# Minibinder edits against a DUF2442 domain-containing protein

The target was a DUF2442 domain-containing protein from a candidate division KSB1 bacterium.

Target sequence: MEKLHDVSEVALQGYSLTFKVNGIPVTCNLAKVSKTLAQATPEQVADMIVDPVGVGFHWPALDEDLSVTGILRDLGIRLPTAKPRVSKQPELT

Starting binder sequence: SLEEELIRNLREALRILAKLIRNKEAVSSEEHFFLIELGEALVDMKEYNPGIPEGQRKLIRIVIRVMWKYWGTGEIDADKVDEAVKLYDELTN

Here is the predicted structure of the unmutated complex.
């Protein structure tokens, strides 16, 4: 299955989420990017599902989702172009 | 409009999900990637557009959960796809 982003080495300690996206390490303080997560119990935050195609992360107890792109945008991190979007026309080189 | 575009994209997603249930091998890589790109957009829409009507929000949630299970396990929750199709039909008459 194709991936939107290559997300790996996901770890969560308290509210500190770390992962690699396309080989680039990222550290995110979940309490700073989501009021819902900031106000959640540690147990609710720890119950997190990682999306294997690189879309994002989901917290079932909170019905909260964060996209990888959204996290990177909040952190001001830019990635090299990953792959073409599915669109009306393909990009030319 | 945003609502019209959302409805069209959800219809296409449901078509592809139903096709995955019937004959997974007939689904193209472009159709797979459409689901992946839509999944990111739906997460962003759910997070950043609190004015979405509850029926549409419920449909978005069901579709996101089906796609996440498919990406994680390779399995399609056919009962949830059926629920989503019924809800889609109710919302669009």
């Amino acid at each position: 299955m194709e991936k939107l982003h290559d997300v790996s080495e996901v770890a969560l300690q308290g509210y500190s989420l770390t992962f690699k996206v396309n080989g680039i390490p990222v550290t995110c303080n979940l309490a700073k990017v989501s009021k819902t997560l900031a106000q959640a119990t540690p147990e609710q935050v720890a119950d997190m599902i990682v999306d294997p195609v690189g879309v994002g992360f989901h917290w079932p107890a909170l019905d909260e989702d964060l996209s990888v792109t959204g996290i990177l945008r909040d952190l001001g991190i830019r990635l090299p172009t990953a792959k073409p979007r599915v669109s009306k026309q393909p990009e030319l080189t | 409009s945003l609502e019209e575009e959302l409805i069209r994209n959800l219809r296409e997603a449901l078509r592809i999900l139903a096709k995955l249930i019937r004959n997974k091998e007939a689904v193209s890589s472009e159709e797979h990637f459409f689901l992946i790109e839509l999944g990111e957009a739906l997460v962003d829409m759910k997070e950043y557009n609190p004015g979405i009507p509850e029926g549409q929000r419920k449909l978005i949630r069901i579709v996101i959960r089906v796609m996440w299970k498919y990406w994680g396990t390779g399995e399609i929750d056919a009962d949830k796809v059926d629920e989503a199709v019924k809800l889609y039909d109710e919302l669009t008459n």

All structures and binding effects here are predictions and may be mistaken.

## I36H

The I36H edit, in the binder's second helix, reduced predicted binding relative to the starting design. I36 had rested against target M1, L4 and V53, a nonpolar patch that probably suited isoleucine better than a polar ring. The mutant could not be placed reliably on the target, so its contacts were unknown.

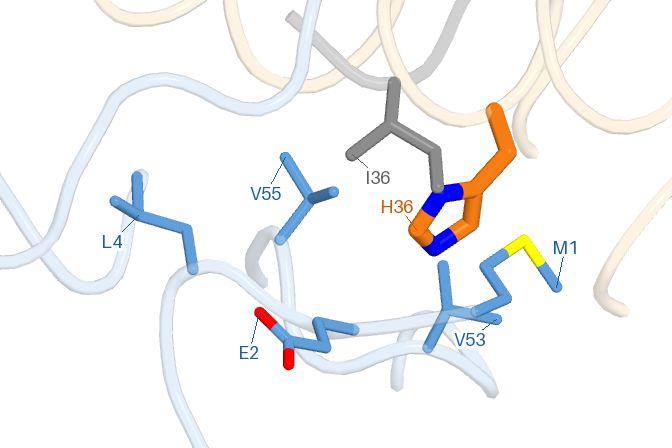
I36H beside target M1, L4 and V53, with the old side chain gray, the new one orange and target residues blue. Only one of the repeated predictions is pictured each time, with dashes for its possible hydrogen bonds; the text follows the consensus of the predictions, so the two can differ.

## E40K

Predicted binding also fell with E40K, one turn along helix 2. The glutamate had touched target L4 and hydrogen-bonded to target T69. No dependable binding arrangement emerged for the lysine mutant, leaving poor accommodation of its long, charged side chain as only a possible cause.

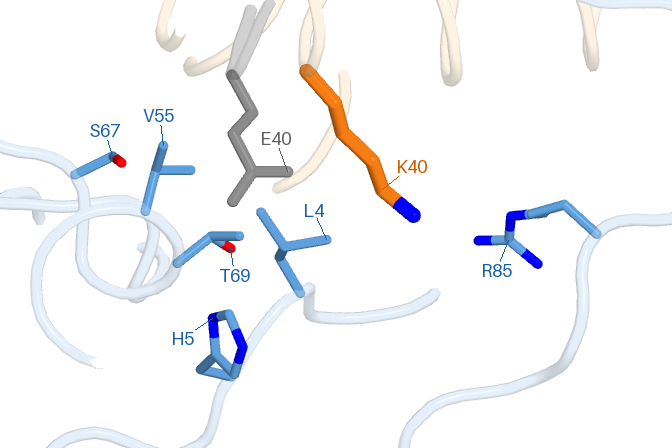
E40K with target L4, V55, S67 and T69.

## W68N

In helix 3, W68N left predicted binding essentially unchanged, and the starting design stayed. Tryptophan had covered target D51, G56, F57 and H58, whereas asparagine only grazed H58. The large ring apparently contributed less than its footprint suggested.

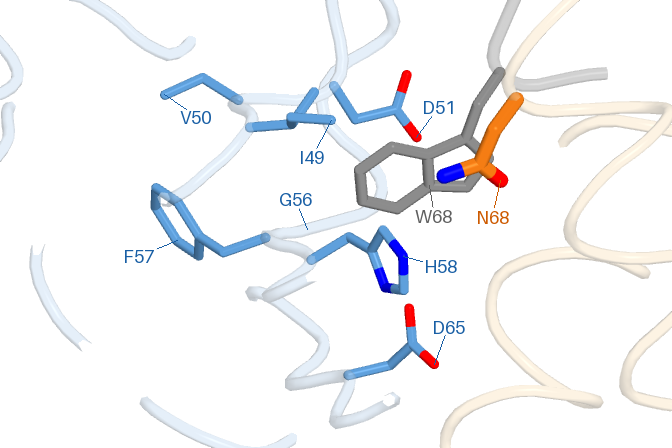
W68N near target D51, G56, F57 and H58.

## E40S

E40S greatly improved predicted binding, and this mutant became the best design so far. Serine kept the hydrogen bond to target T69 and touched target V55 instead of L4, while binder E37 lost its packing against target V86. Since serine outperformed both glutamate and lysine, this partly nonpolar site seemed to prefer a small, uncharged residue.

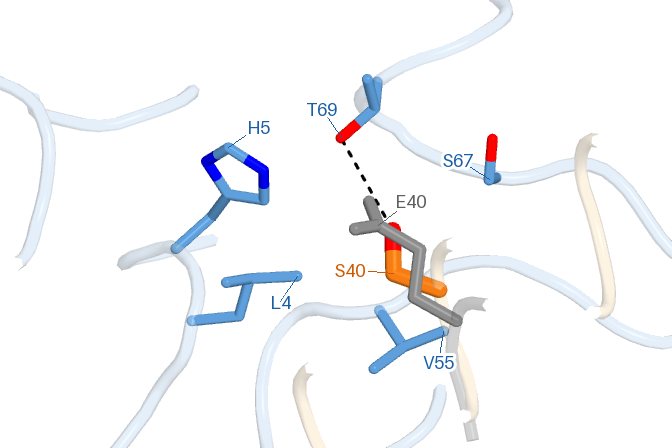
E40S among target L4, V55 and T69.

## R8F

Predicted binding held steady with R8F in helix 1, and the edit was not kept. Arginine had touched L92 near the end of the target chain, while phenylalanine found no lasting partner on the target. That contact appeared dispensable.

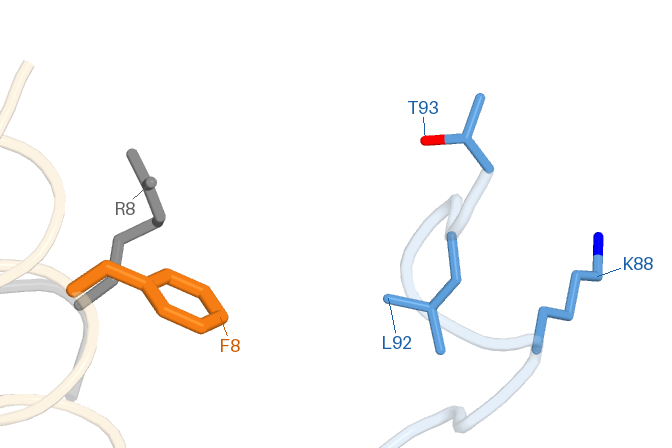
R8F alongside target K88, L92 and T93.

## E47Y

The helix 2 edit E47Y made no appreciable difference to predicted binding and was set aside. Glutamate had touched target L66 while lying near the like-charged target E64. Tyrosine removed that pairing, lay against target L66, G70 and D74, and hydrogen-bonded to D74 and the target V33 backbone. These seemingly favorable contacts did not explain the flat result.

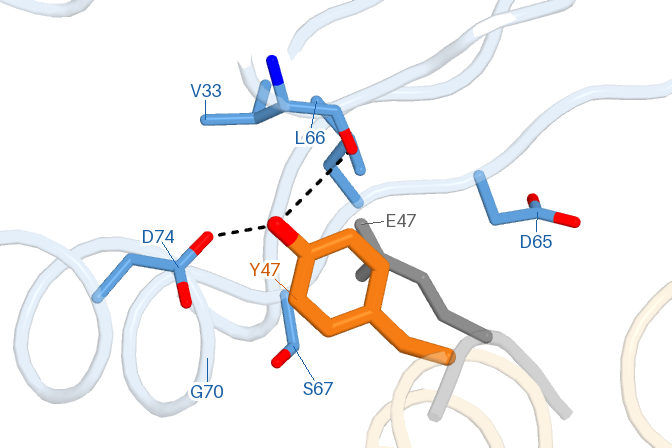
E47Y with target V33, L66, G70 and D74.

## V43I

Predicted binding improved with V43I in helix 2, which was carried forward alongside E40S. Both residues sat against target D65, L66 and S67, so isoleucine's extra carbon may have filled the same space more snugly. Elsewhere, binder W68 gained a hydrogen bond to target D65, binder S40 lost its contacts with target V55 and T69, and binder W71 lost contact with target P52.

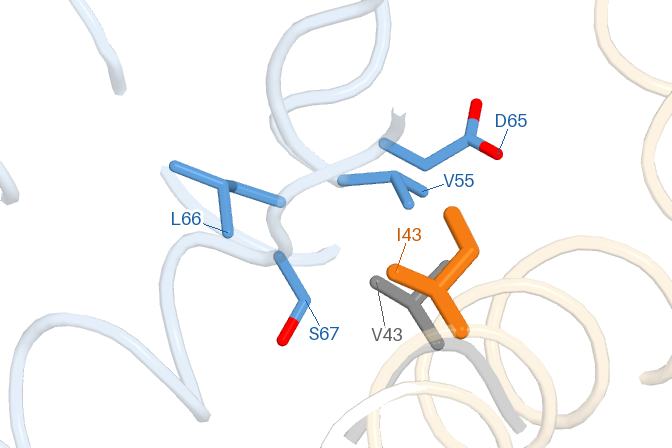
V43I against target D65, L66 and S67.

## E47N

A large improvement in predicted binding came with E47N, which joined the best design so far. Asparagine gave up contact with target L66, removed the negative charge near target E64 and hydrogen-bonded to the backbone of target D65. Tyrosine had also removed the charge, without benefit, so the short amide's backbone bond was the likelier explanation, although tyrosine had been tested before V43I.

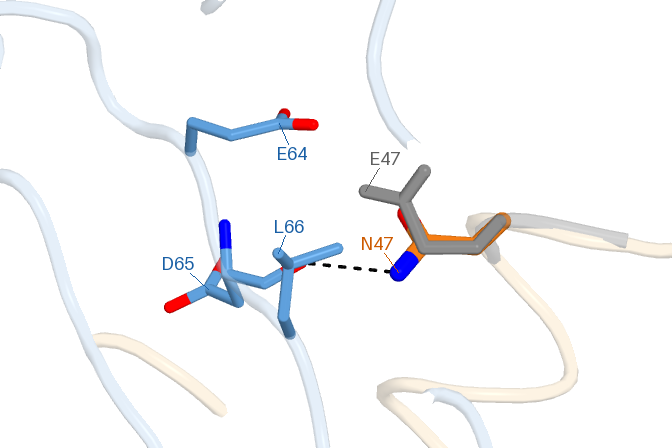
E47N next to target E64, D65 and L66.

## F33M

With F33M in helix 2, predicted binding stayed about level, and phenylalanine was retained. The ring had touched target E2 and L4. Methionine reached only L4, and binder I36 lost contact with target M1. A flexible hydrophobic side chain seemed an adequate substitute here.

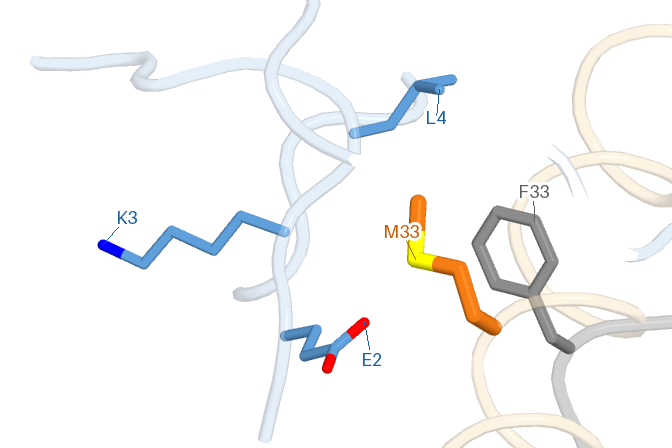
F33M near target E2, K3 and L4.

## D44L

D44L, also in helix 2, reduced predicted binding and was dropped. Aspartate had hydrogen-bonded to target S67, whereas leucine, whose side chain cannot form such bonds, leaned on target T69. The new packing apparently did not make up for the lost polar interaction.

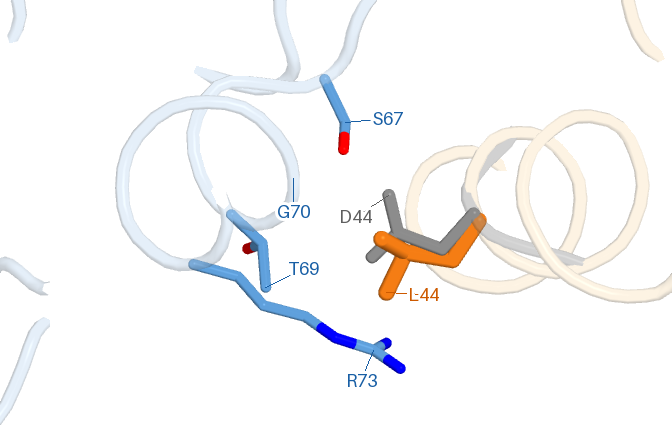
D44L beside target S67 and T69.

## F33E

The F33E mutant showed reduced predicted binding compared with the best design so far. Glutamate still touched target E2, now pairing like charges, and lost phenylalanine's contact with target L4. Repulsion and lost hydrophobic packing probably outweighed gains elsewhere, which included binder R65 bonding to target H58 and D65.

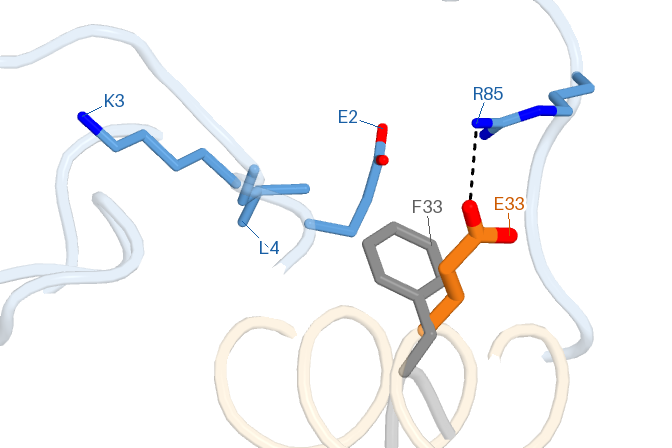
F33E with target E2, L4 and R85.

## I43H

Predicted binding dropped sharply with I43H, so isoleucine stayed. It had fitted against target D65, L66 and S67, whereas the histidine mutant's position on the target was too uncertain to interpret. Together with the valine comparison, this suggested a close-fitting site that favored a branched aliphatic residue over a polar ring.

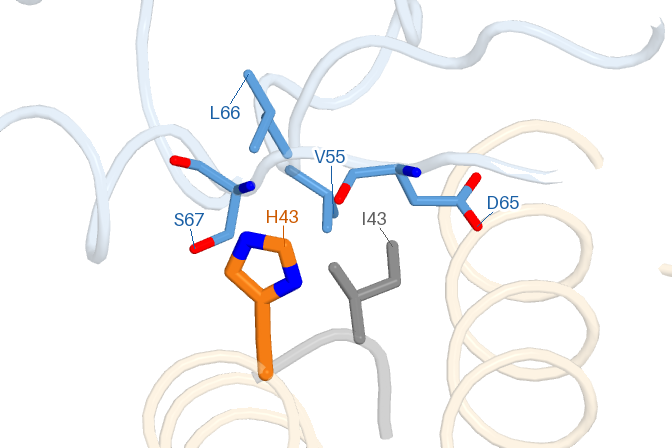
I43H among target V55, D65, L66 and S67.

## W71M

W71M, in helix 3, had little effect on predicted binding and was not adopted. Methionine preserved tryptophan's contacts with target D51 and V55 but not V53. As at binder position 33, an aromatic ring did not appear essential.

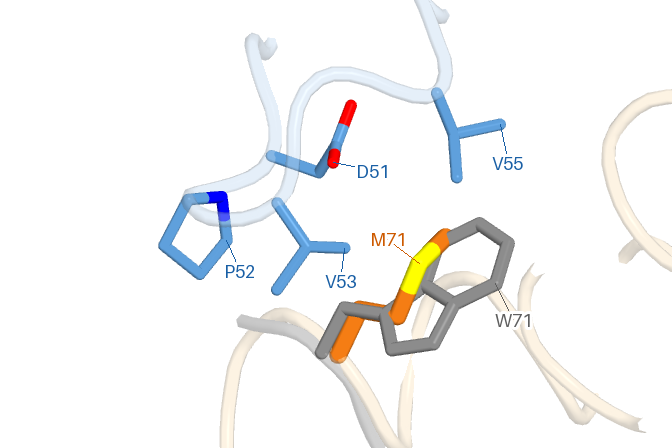
W71M alongside target D51, V53 and V55.

## W68V

The W68V edit improved predicted binding and was carried forward. Tryptophan had spanned target I49, D51 and G56 through H58 and hydrogen-bonded to target D65, while valine touched only H58. Meanwhile, binder S40 regained target V55, and binder R65 met target P60 and formed a salt bridge with D65, which binder K46 released.

A smaller side chain may have let its neighbors settle better. Asparagine had brought no gain in the starting design, so valine's nonpolar character or the intervening edits probably mattered too.

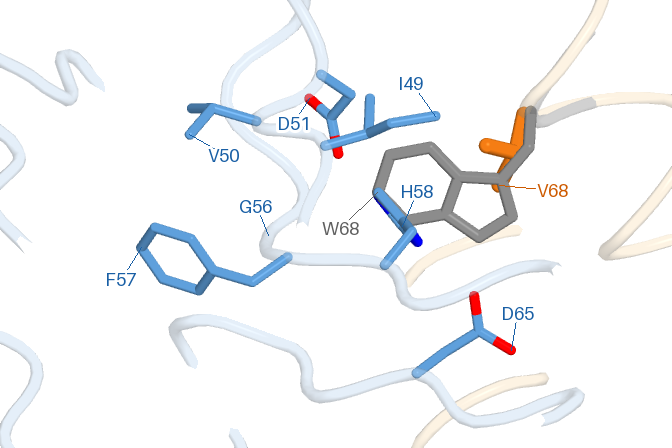
W68V near target I49, D51, H58 and D65.

## G72Q

Predicted binding was effectively unchanged by G72Q in helix 3, and glycine remained. Glycine had only brushed target P52. Glutamine reached target I49, while binder I36 lost contact with target M1. These changes may have been minor or may have offset each other.

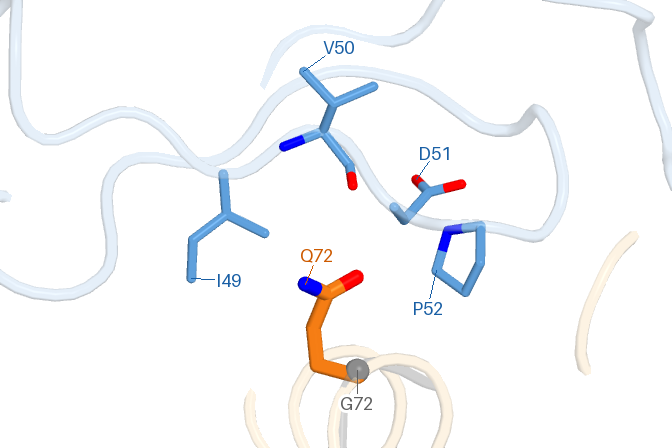
G72Q with target I49 and P52.

## I64R

I64R, in helix 3, lowered predicted binding and was discarded. Arginine preserved isoleucine's packing against target D65 and added salt bridges to target D63 and D65. However, binder S40 and Y48 lost their packing against target V55 and D74, respectively, and binder R61 traded its hydrogen bond to the D63 backbone for simple contact. Accommodating the longer side chain may have cost more than the charge pairs returned.

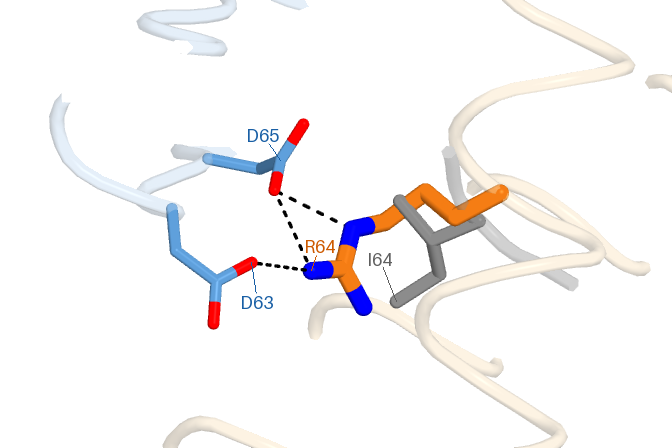
I64R beside target D63 and D65.

## E40S, V43I, E47N and W68V together

The best design overall combined these four edits. Its predicted binding was greatly improved over the start, and its interface was modelled with confidence.

Final binder sequence: SLEEELIRNLREALRILAKLIRNKEAVSSEEHFFLIELGSALIDMKNYNPGIPEGQRKLIRIVIRVMVKYWGTGEIDADKVDEAVKLYDELTN

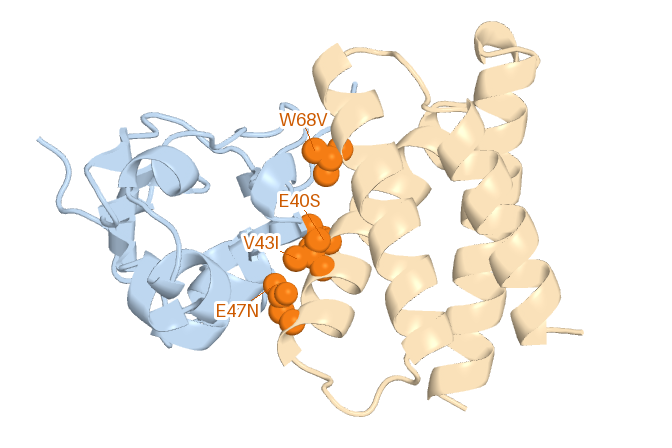
The final complex, with the target pale blue, the binder pale orange and the side chains changed by E40S, V43I, E47N and W68V as orange spheres.

## What the predictions favored

Helices 2 and 3 carried the interface. On helix 2, the predictions favored hydrophobic residues facing the target's N-terminal patch around L4: phenylalanine or methionine at 33 and isoleucine at 36. They preferred a small serine at 40 beside target V55 and isoleucine at 43 against target D65 through S67. Short polar side chains supplied hydrogen bonds, from binder D44 to target S67 and from binder N47 to the target D65 backbone.

On helix 3, the favored residues were isoleucine at 64, a compact valine at 68 against target H58, and tryptophan or methionine at 71 against target D51 and V55. Binder R61 and R65 paired with the acidic target stretch at D63 and D65, and Y48 of helix 2 bonded to target G70 and D74, although no edit tested those three positions.

The predictions argued against histidine at binder positions 36 and 43, long charged residues at 40, glutamate at 33 or 47 near the target's acidic residues, leucine at 44 and arginine at 64. Extra contacts alone did not reliably improve predicted binding, and both large gains came from replacing a glutamate with a shorter, neutral polar residue.